Antibody Fv variants against an Enterobacteriaceae DUF1380 protein

The Fv covered a mostly helical surface of the DUF1380 domain-containing protein, along with a loop between helices and the C-terminal tail of the sequence shown. All structures and effects described here came from computational prediction, and real binding may differ.

Target sequence: MYATAKEIIAKLQKMTPDEKVLVRVWYKSDVQELAVDRNMPQVSASEAELTLALIDRTHDGDIGINWDVVQSGIETVRSGQI

Starting Fv: VH: QVQLQQSGPRLVRPSQTLSLTCAISGDSITSSRVILSWIRQSPSRGLEWLGRTLPYMPGLNDYAVSVKSRITVNPDTSRNQFTLQLNSVTPEDTALYYCARAKTLEPDKVIWGQGTLVTVSS VL: QSALTQPASVSGSPGQSITISCTGTSSDIGELGYVSWYQQHPDKAPKVLLYEVSKRASGVSSRFSGSKSGNTASLTISGLQAEDQADYHCSSVFPEEPVVFGGGTKLTVL

Co-folded model of the target and the binder:
Amino acid sequence: MYATAKEIIAKLQKMTPDEKVLVRVWYKSDVQELAVDRNMPQVSASEAELTLALIDRTHDGDIGINWDVVQSGIETVRSGQI
Amino acid sequence: QVQLQQSGPRLVRPSQTLSLTCAISGDSITSSRVILSWIRQSPSRGLEWLGRTLPYMPGLNDYAVSVKSRITVNPDTSRNQFTLQLNSVTPEDTALYYCARAKTLEPDKVIWGQGTLVTVSS
Amino acid sequence: QSALTQPASVSGSPGQSITISCTGTSSDIGELGYVSWYQQHPDKAPKVLLYEVSKRASGVSSRFSGSKSGNTASLTISGLQAEDQADYHCSSVFPEEPVVFGGGTKLTVL
């Protein structure tokens, strides 16, 4: 789910209050930090947004989101490709 | 030289499924960071991006909102080709259909197929 | 829905410079920086001219240049030649609409 914090809060409020969930959050800064850690050109806030949106549209529950998926997302966004 | 050769029917009846094939020579679709896309062109709407398959992001297809409920793009690595399926076609789907291949590491090198004019009519 | 607006046609004489605009809504072209330009001759597939607003594809003449200001990207062709007569398309990338093309511009060289 790629959404604003307000939208995520609203969705969580519809759950049974004491039900435990596992939540993994990916921030724009995580995308930017990966670029630094892997010696890639600096990722802008706009590029990070496009990357997270791409991952959300294309995410497969069988594979999961990991740092290699994030890197592939950055490269796809930067290609400007159709 | 990388080349894309398209094939498929030129006439499809309304409500049927449009199926097109794009065969690639001169490079493998299993190459790193390959993007395999379908675009169509009509006089009334110009160029329309339809969708792509991203084999290096497994299980991943990225589709235009306008066709997302009807489109499937599949790679076939054994034949070094990929397909478009567009379900429930109407005359509005009449267009010149292009396939394209790109690589993220070569953003200036997008290779297009020759185009297939598909008419949807009864 | 995101849209990119181009003029339907432009014209120029050999040796002149011309500019083709590509305008989105206030949020469409702003900070994204992923405007591409394609050249399409009759009965041929489009070919990449520029990507990332201003970067020329391999083998593209320096007569082709690109820029962006606000929500408008521009393709400029200097030293216009007869073989530049073609259709020109812009595109951009968006979070909710992965790829959007402009309506296209027919360039006539007189």

Numbering is sequential along each chain. Binder residues are marked VH or VL, and unmarked residues belong to the target. Each variant was made from the incumbent, the best design so far.

1. VH A102S+T104R weakened predicted binding relative to the starting design. In CDR-H3, VH Ala102 had rested against Gln81, and VH Thr104 against Glu75 and Ser79. Arginine might have paired with Glu75, but the variant could not be placed reliably, leaving the cause open.

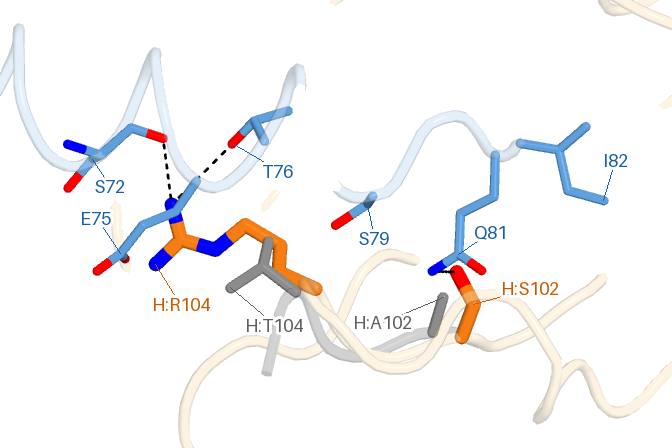
VH A102S+T104R near Glu75, Ser79 and Gln81, with old side chains gray, new ones orange and target residues blue. Here and below, any dashes link polar atoms that lie close in one sampled model; a bond that most other predictions lack is treated as absent in the text.

2. With VL F94L+P98W, predicted affinity fell. In CDR-L3, VL Phe94 had only grazed Leu50 and Arg57, while VL Pro98 lay against Arg57. No dependable pose emerged; replacing a rigid proline with bulky tryptophan may have distorted the loop.

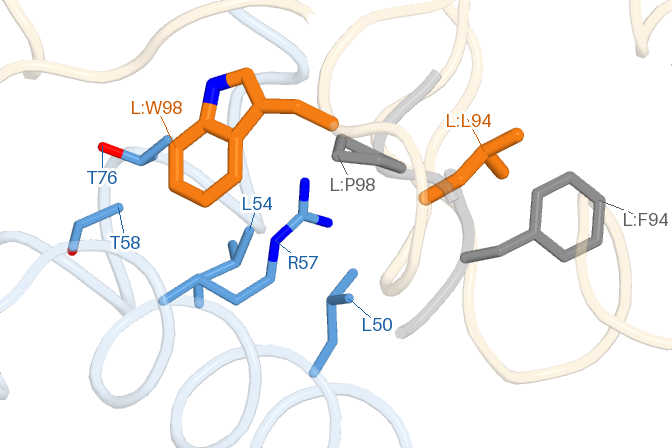
VL F94L+P98W near Leu50, Leu54 and Arg57.

3. VH P107H + VL Y34E was predicted to impair binding. VH Pro107 had touched Ser79 and formed a backbone hydrogen bond to Gln81. VL Tyr34 had hydrogen-bonded to Glu47 and covered Leu50, Val77 and Arg78. Glutamate there could repel Glu47, although the new geometry was uncertain.

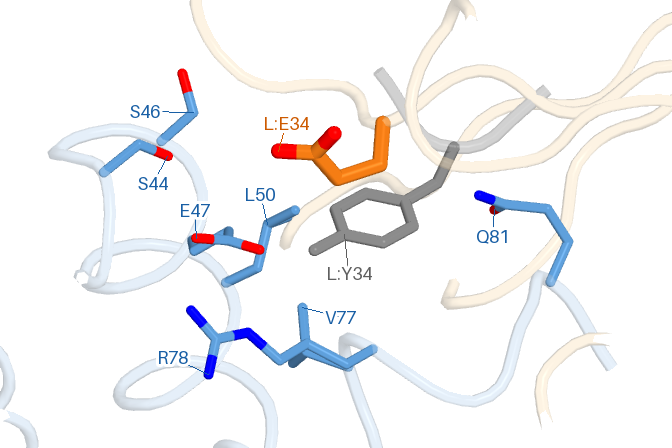
VL Y34E near Glu47, Leu50, Val77 and Arg78.

4. For VH S37F + VL P95N, computed binding went down. Phenylalanine could not supply the hydrogen bond from VH Ser37 to the Ile82 backbone, and polar asparagine perhaps fitted poorly where VL Pro95 had met Glu49 and Leu50. Neither inference could be checked against a trustworthy pose.

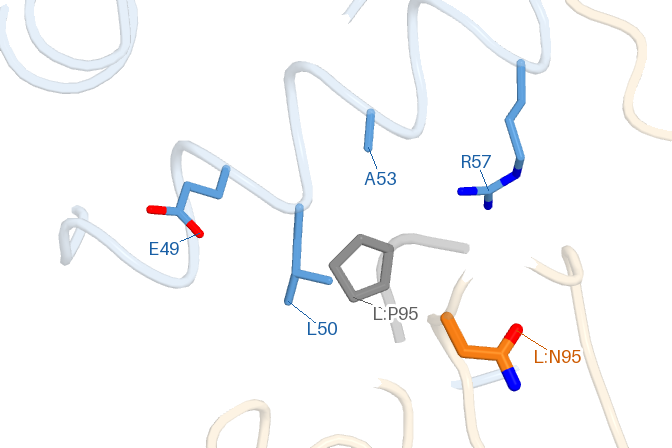
VL P95N near Glu49, Leu50, Ala53 and Arg57.

5. VH N61H + VL L32F left predicted binding about the same, and the starting design remained the incumbent. VH Asn61 had only skirted Arg57 and Thr58, while VL Leu32 leaned on Ser46 and Leu50. The new contacts were too uncertain to explain this tolerance.

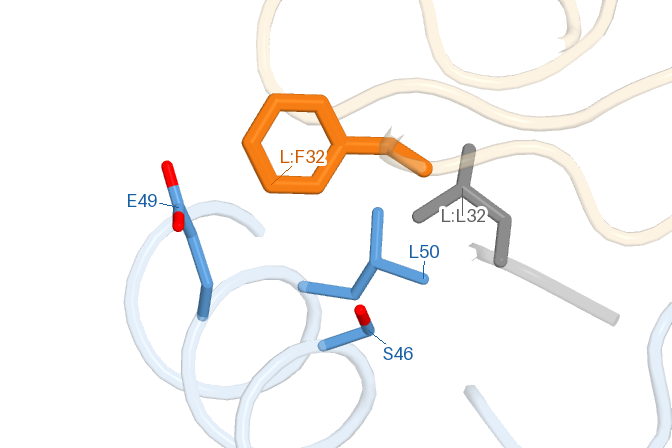
VL L32F beside Ser46, Glu49 and Leu50.

6. After VH R52K+Y56R, predicted binding was weaker. In CDR-H2, VH Arg52 had hydrogen-bonded to the Gln81 backbone while sitting near the like-charged Arg57. VH Tyr56 had contacted Ser72 and hydrogen-bonded to Thr76. The pose was unresolved, but the substitutions may have disturbed these bonds without relieving the repulsion.

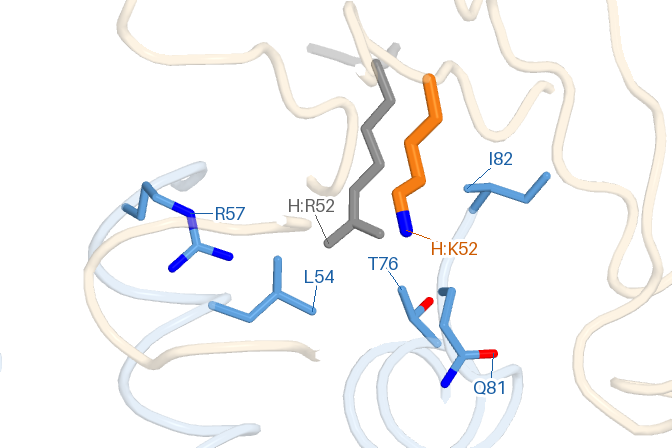
VH R52K near Arg57, Gln81 and Ile82.

7. VH P58L + VL Y34P was predicted to improve binding and became the incumbent. Whereas VH Pro58 had touched Ile63, leucine lay across Ser72, Gly73 and Thr76 and made a backbone hydrogen bond to Thr58. Gly73, lacking a side chain, plausibly left room for it. VH Met57 shifted onto Asp68 and Val69, and VH Tyr56 left Ser72 and Thr76. In CDR-L1, VL Pro34 kept Val77 and Arg78 but gave up Glu47 and Leu50. This variant alone could not apportion the gain.

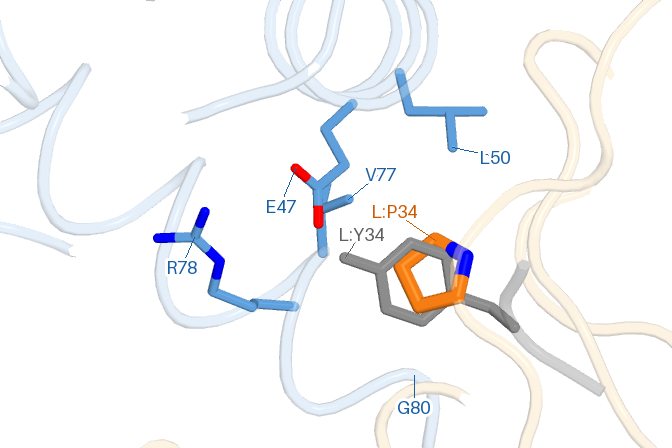
VL Y34P near Glu47, Leu50, Val77 and Arg78.

8. VH Y56W made predicted affinity fall. VH Tyr56 had by now settled against Ile63, whereas tryptophan met Ser72. VH Leu58 lost its Thr58 hydrogen bond and Thr76 contact, suggesting that the larger ring displaced the loop.

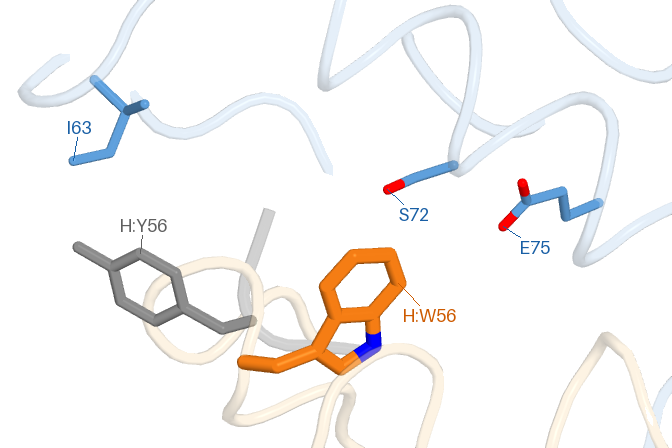
VH Y56W near Ile63, Ser72 and Glu75.

9. With VH M57L + VL P95V, computed binding went up, and both substitutions were carried forward. VH Leu57 preserved methionine's contacts with Asp68 and Val69. VL Val95 kept the backbone hydrogen bond to Arg57 and exchanged Leu50 for Tyr2, Glu49 and Ala53. Its branched, nonpolar side chain may have suited that patch, but neither substitution was tested alone.

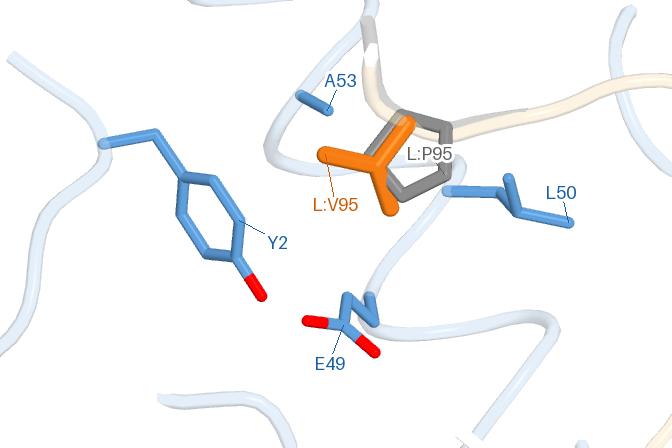
VL P95V near Tyr2, Glu49, Leu50 and Ala53.

10. VH L57K left predicted affinity essentially unchanged and was not kept. Lysine left Asp68 and Val69 and only brushed Ile63, while VH Leu58 lost its Thr58 hydrogen bond. New contacts may have compensated, including VH Leu58 with Val69 and VH Leu60 with Asp60.

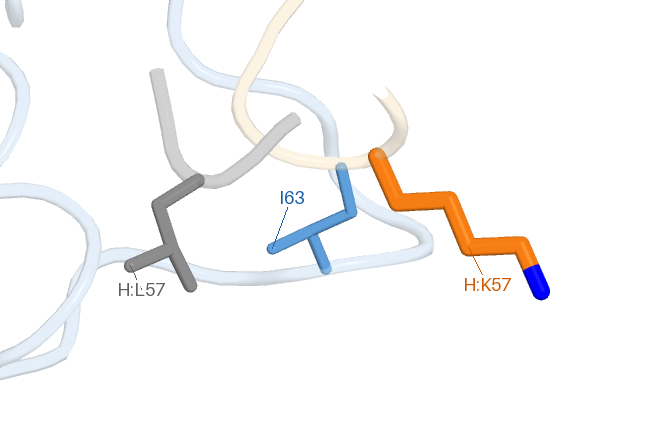
VH L57K near Ile63, with the old binder superimposed on the new pose.

11. VH L58P + VL P34Y made predicted binding far weaker. These reversions undid variant 7 and yielded no reliable placement. Losing the grip of VH Leu58 on Thr58, Ser72, Gly73 and Thr76 was a plausible cause, though restoring tyrosine beside Val77 and Arg78 could also have contributed.

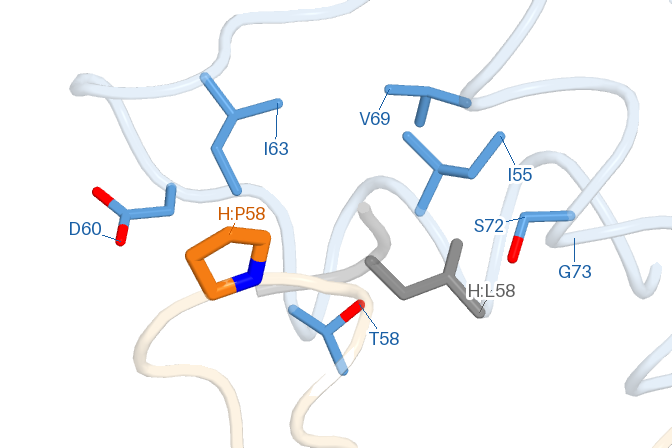
VH L58P near Thr58, Ile63, Ser72 and Gly73, with the variant superimposed on the earlier design's pose.

12. With VH R52G, predicted affinity rose, giving a new incumbent. Glycine made no lasting target contact and sacrificed the hydrogen bond to the Gln81 backbone, but unlike the earlier lysine it removed the positive charge beside Arg57. VH Leu54 now reached Gln81, and VH Asp62 hydrogen-bonded to it. Ile82 left VH Ile39 and VH Trp49 and met VH Ile35. Reduced repulsion and extra room for the tail probably outweighed the losses.

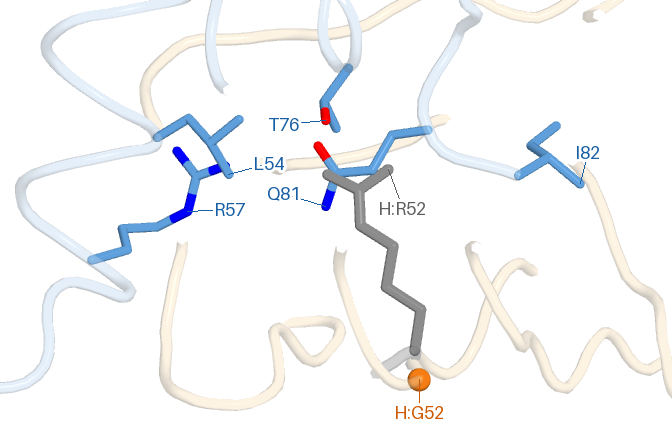
VH R52G near Arg57, Gln81 and Ile82.

13. VH L58P alone sent computed binding sharply down. Proline returned to Ile63, abandoning Ser72, Gly73, Thr76 and the Thr58 hydrogen bond. VH Tyr56 also lost Ile63, and VH Leu57 lost Asp68 and Val69. This isolated the value of leucine: proline, with its constrained backbone and missing amide hydrogen, apparently could not support the same loop arrangement.

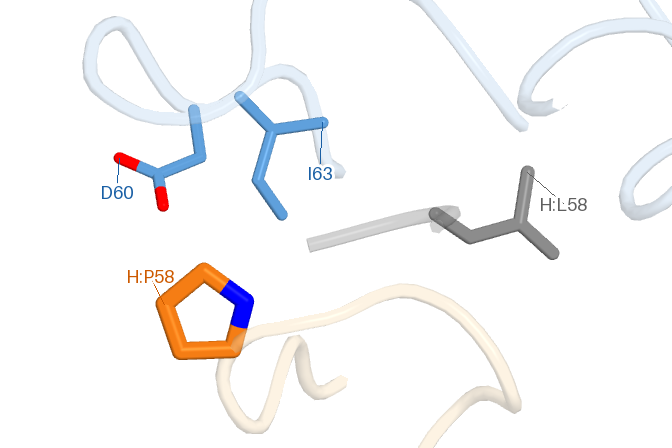
VH L58P near Asp60 and Ile63, with the old binder superimposed on the new pose.

14. VH S37D + VL V93T was predicted to impair binding severely. VH Ser37 had bonded to the Ile82 backbone, and VL Val93 had sat against Leu50 and Gly80. Aspartate might repel the terminal carboxylate, and threonine would bring a hydroxyl to a nonpolar contact. Without a credible pose, both explanations stayed tentative.

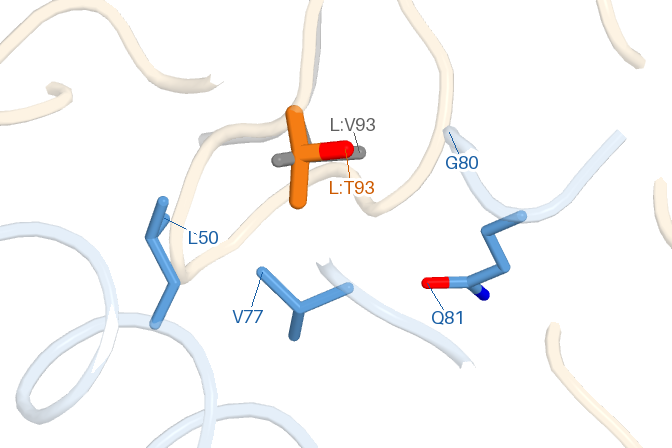
VL V93T near Leu50, Val77 and Gly80, with the variant superimposed on the earlier design's pose.

15. For VH L54Q, predicted affinity fell steeply. Glutamine gained a hydrogen bond to Thr76 but surrendered leucine's packing against Thr58 and Gln81. VH Tyr56 lost Ile63, and VH Leu58 lost Thr76 and its bond to Thr58. The new polar contact seemed a poor exchange for the fit of the wider loop.

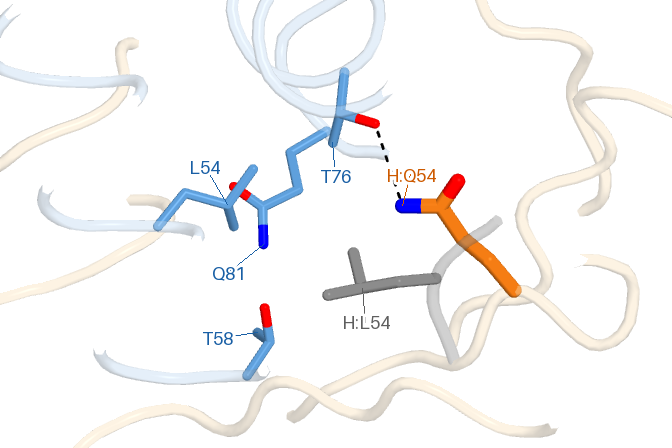
VH L54Q near Thr58, Thr76 and Gln81.

16. VH L58Y + VL V95M gave much weaker predicted binding. VH Tyr58 lost leucine's contacts and scarcely reached Ile63, whereas VL Met95 retained valine's partners and added Glu49 and Leu50. That pattern suggested an oversized tyrosine was responsible, although the substitutions were not separated.

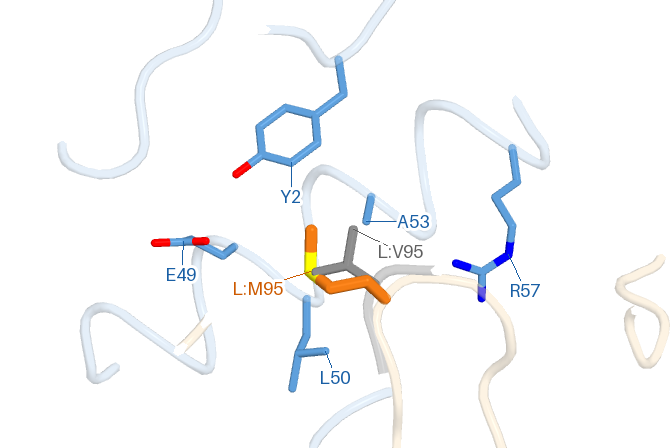
VL V95M near Tyr2, Glu49, Leu50, Ala53 and Arg57.

The best design was variant 12, carrying VH R52G+M57L+P58L and VL Y34P+P95V. Its predicted binding was far stronger than that of the starting Fv, and its interface was modelled with moderate confidence.

Final Fv: VH: QVQLQQSGPRLVRPSQTLSLTCAISGDSITSSRVILSWIRQSPSRGLEWLGGTLPYLLGLNDYAVSVKSRITVNPDTSRNQFTLQLNSVTPEDTALYYCARAKTLEPDKVIWGQGTLVTVSS VL: QSALTQPASVSGSPGQSITISCTGTSSDIGELGPVSWYQQHPDKAPKVLLYEVSKRASGVSSRFSGSKSGNTASLTISGLQAEDQADYHCSSVFVEEPVVFGGGTKLTVL

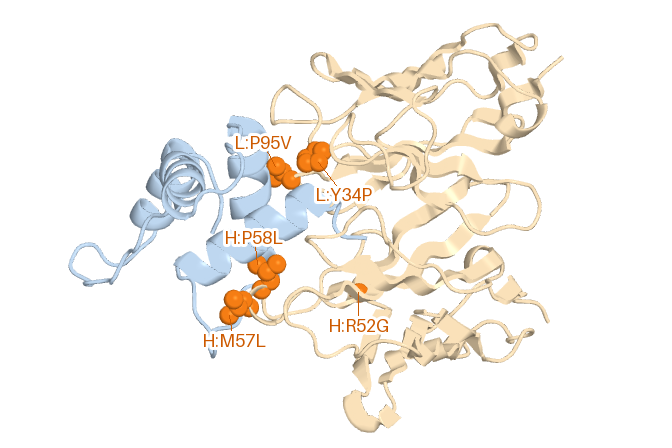
The final complex, with the target pale blue, the binder pale orange and side chains that differ from the start as orange spheres.

Against this target, the predictions favored a CDR-H2 built on aliphatic packing: VH Leu58 over Ser72, Gly73 and Thr76 with its backbone bonded to Thr58, and VH Leu54 against Thr58 and Gln81. They preferred small, uncharged VH Gly52 near Arg57 and tyrosine over tryptophan at VH 56, while VH 57 tolerated leucine or lysine.

Evidence from paired substitutions was less decisive. It supported a small hydroxyl side chain at VH 37 for the Ile82 backbone, and compact nonpolar residues at VL 34, 93 and 95 along the helices. Salt bridges from VH Arg33 to Glu75 and VH Asp62 to Arg57 were present in both the starting and final designs but were never probed by substitution.

The predictions argued most clearly against proline at VH 58 and glutamine at VH 54. More tentatively, they disfavored tyrosine at VH 58, positive charge at VH 52, and bulky or acidic residues at VH 37.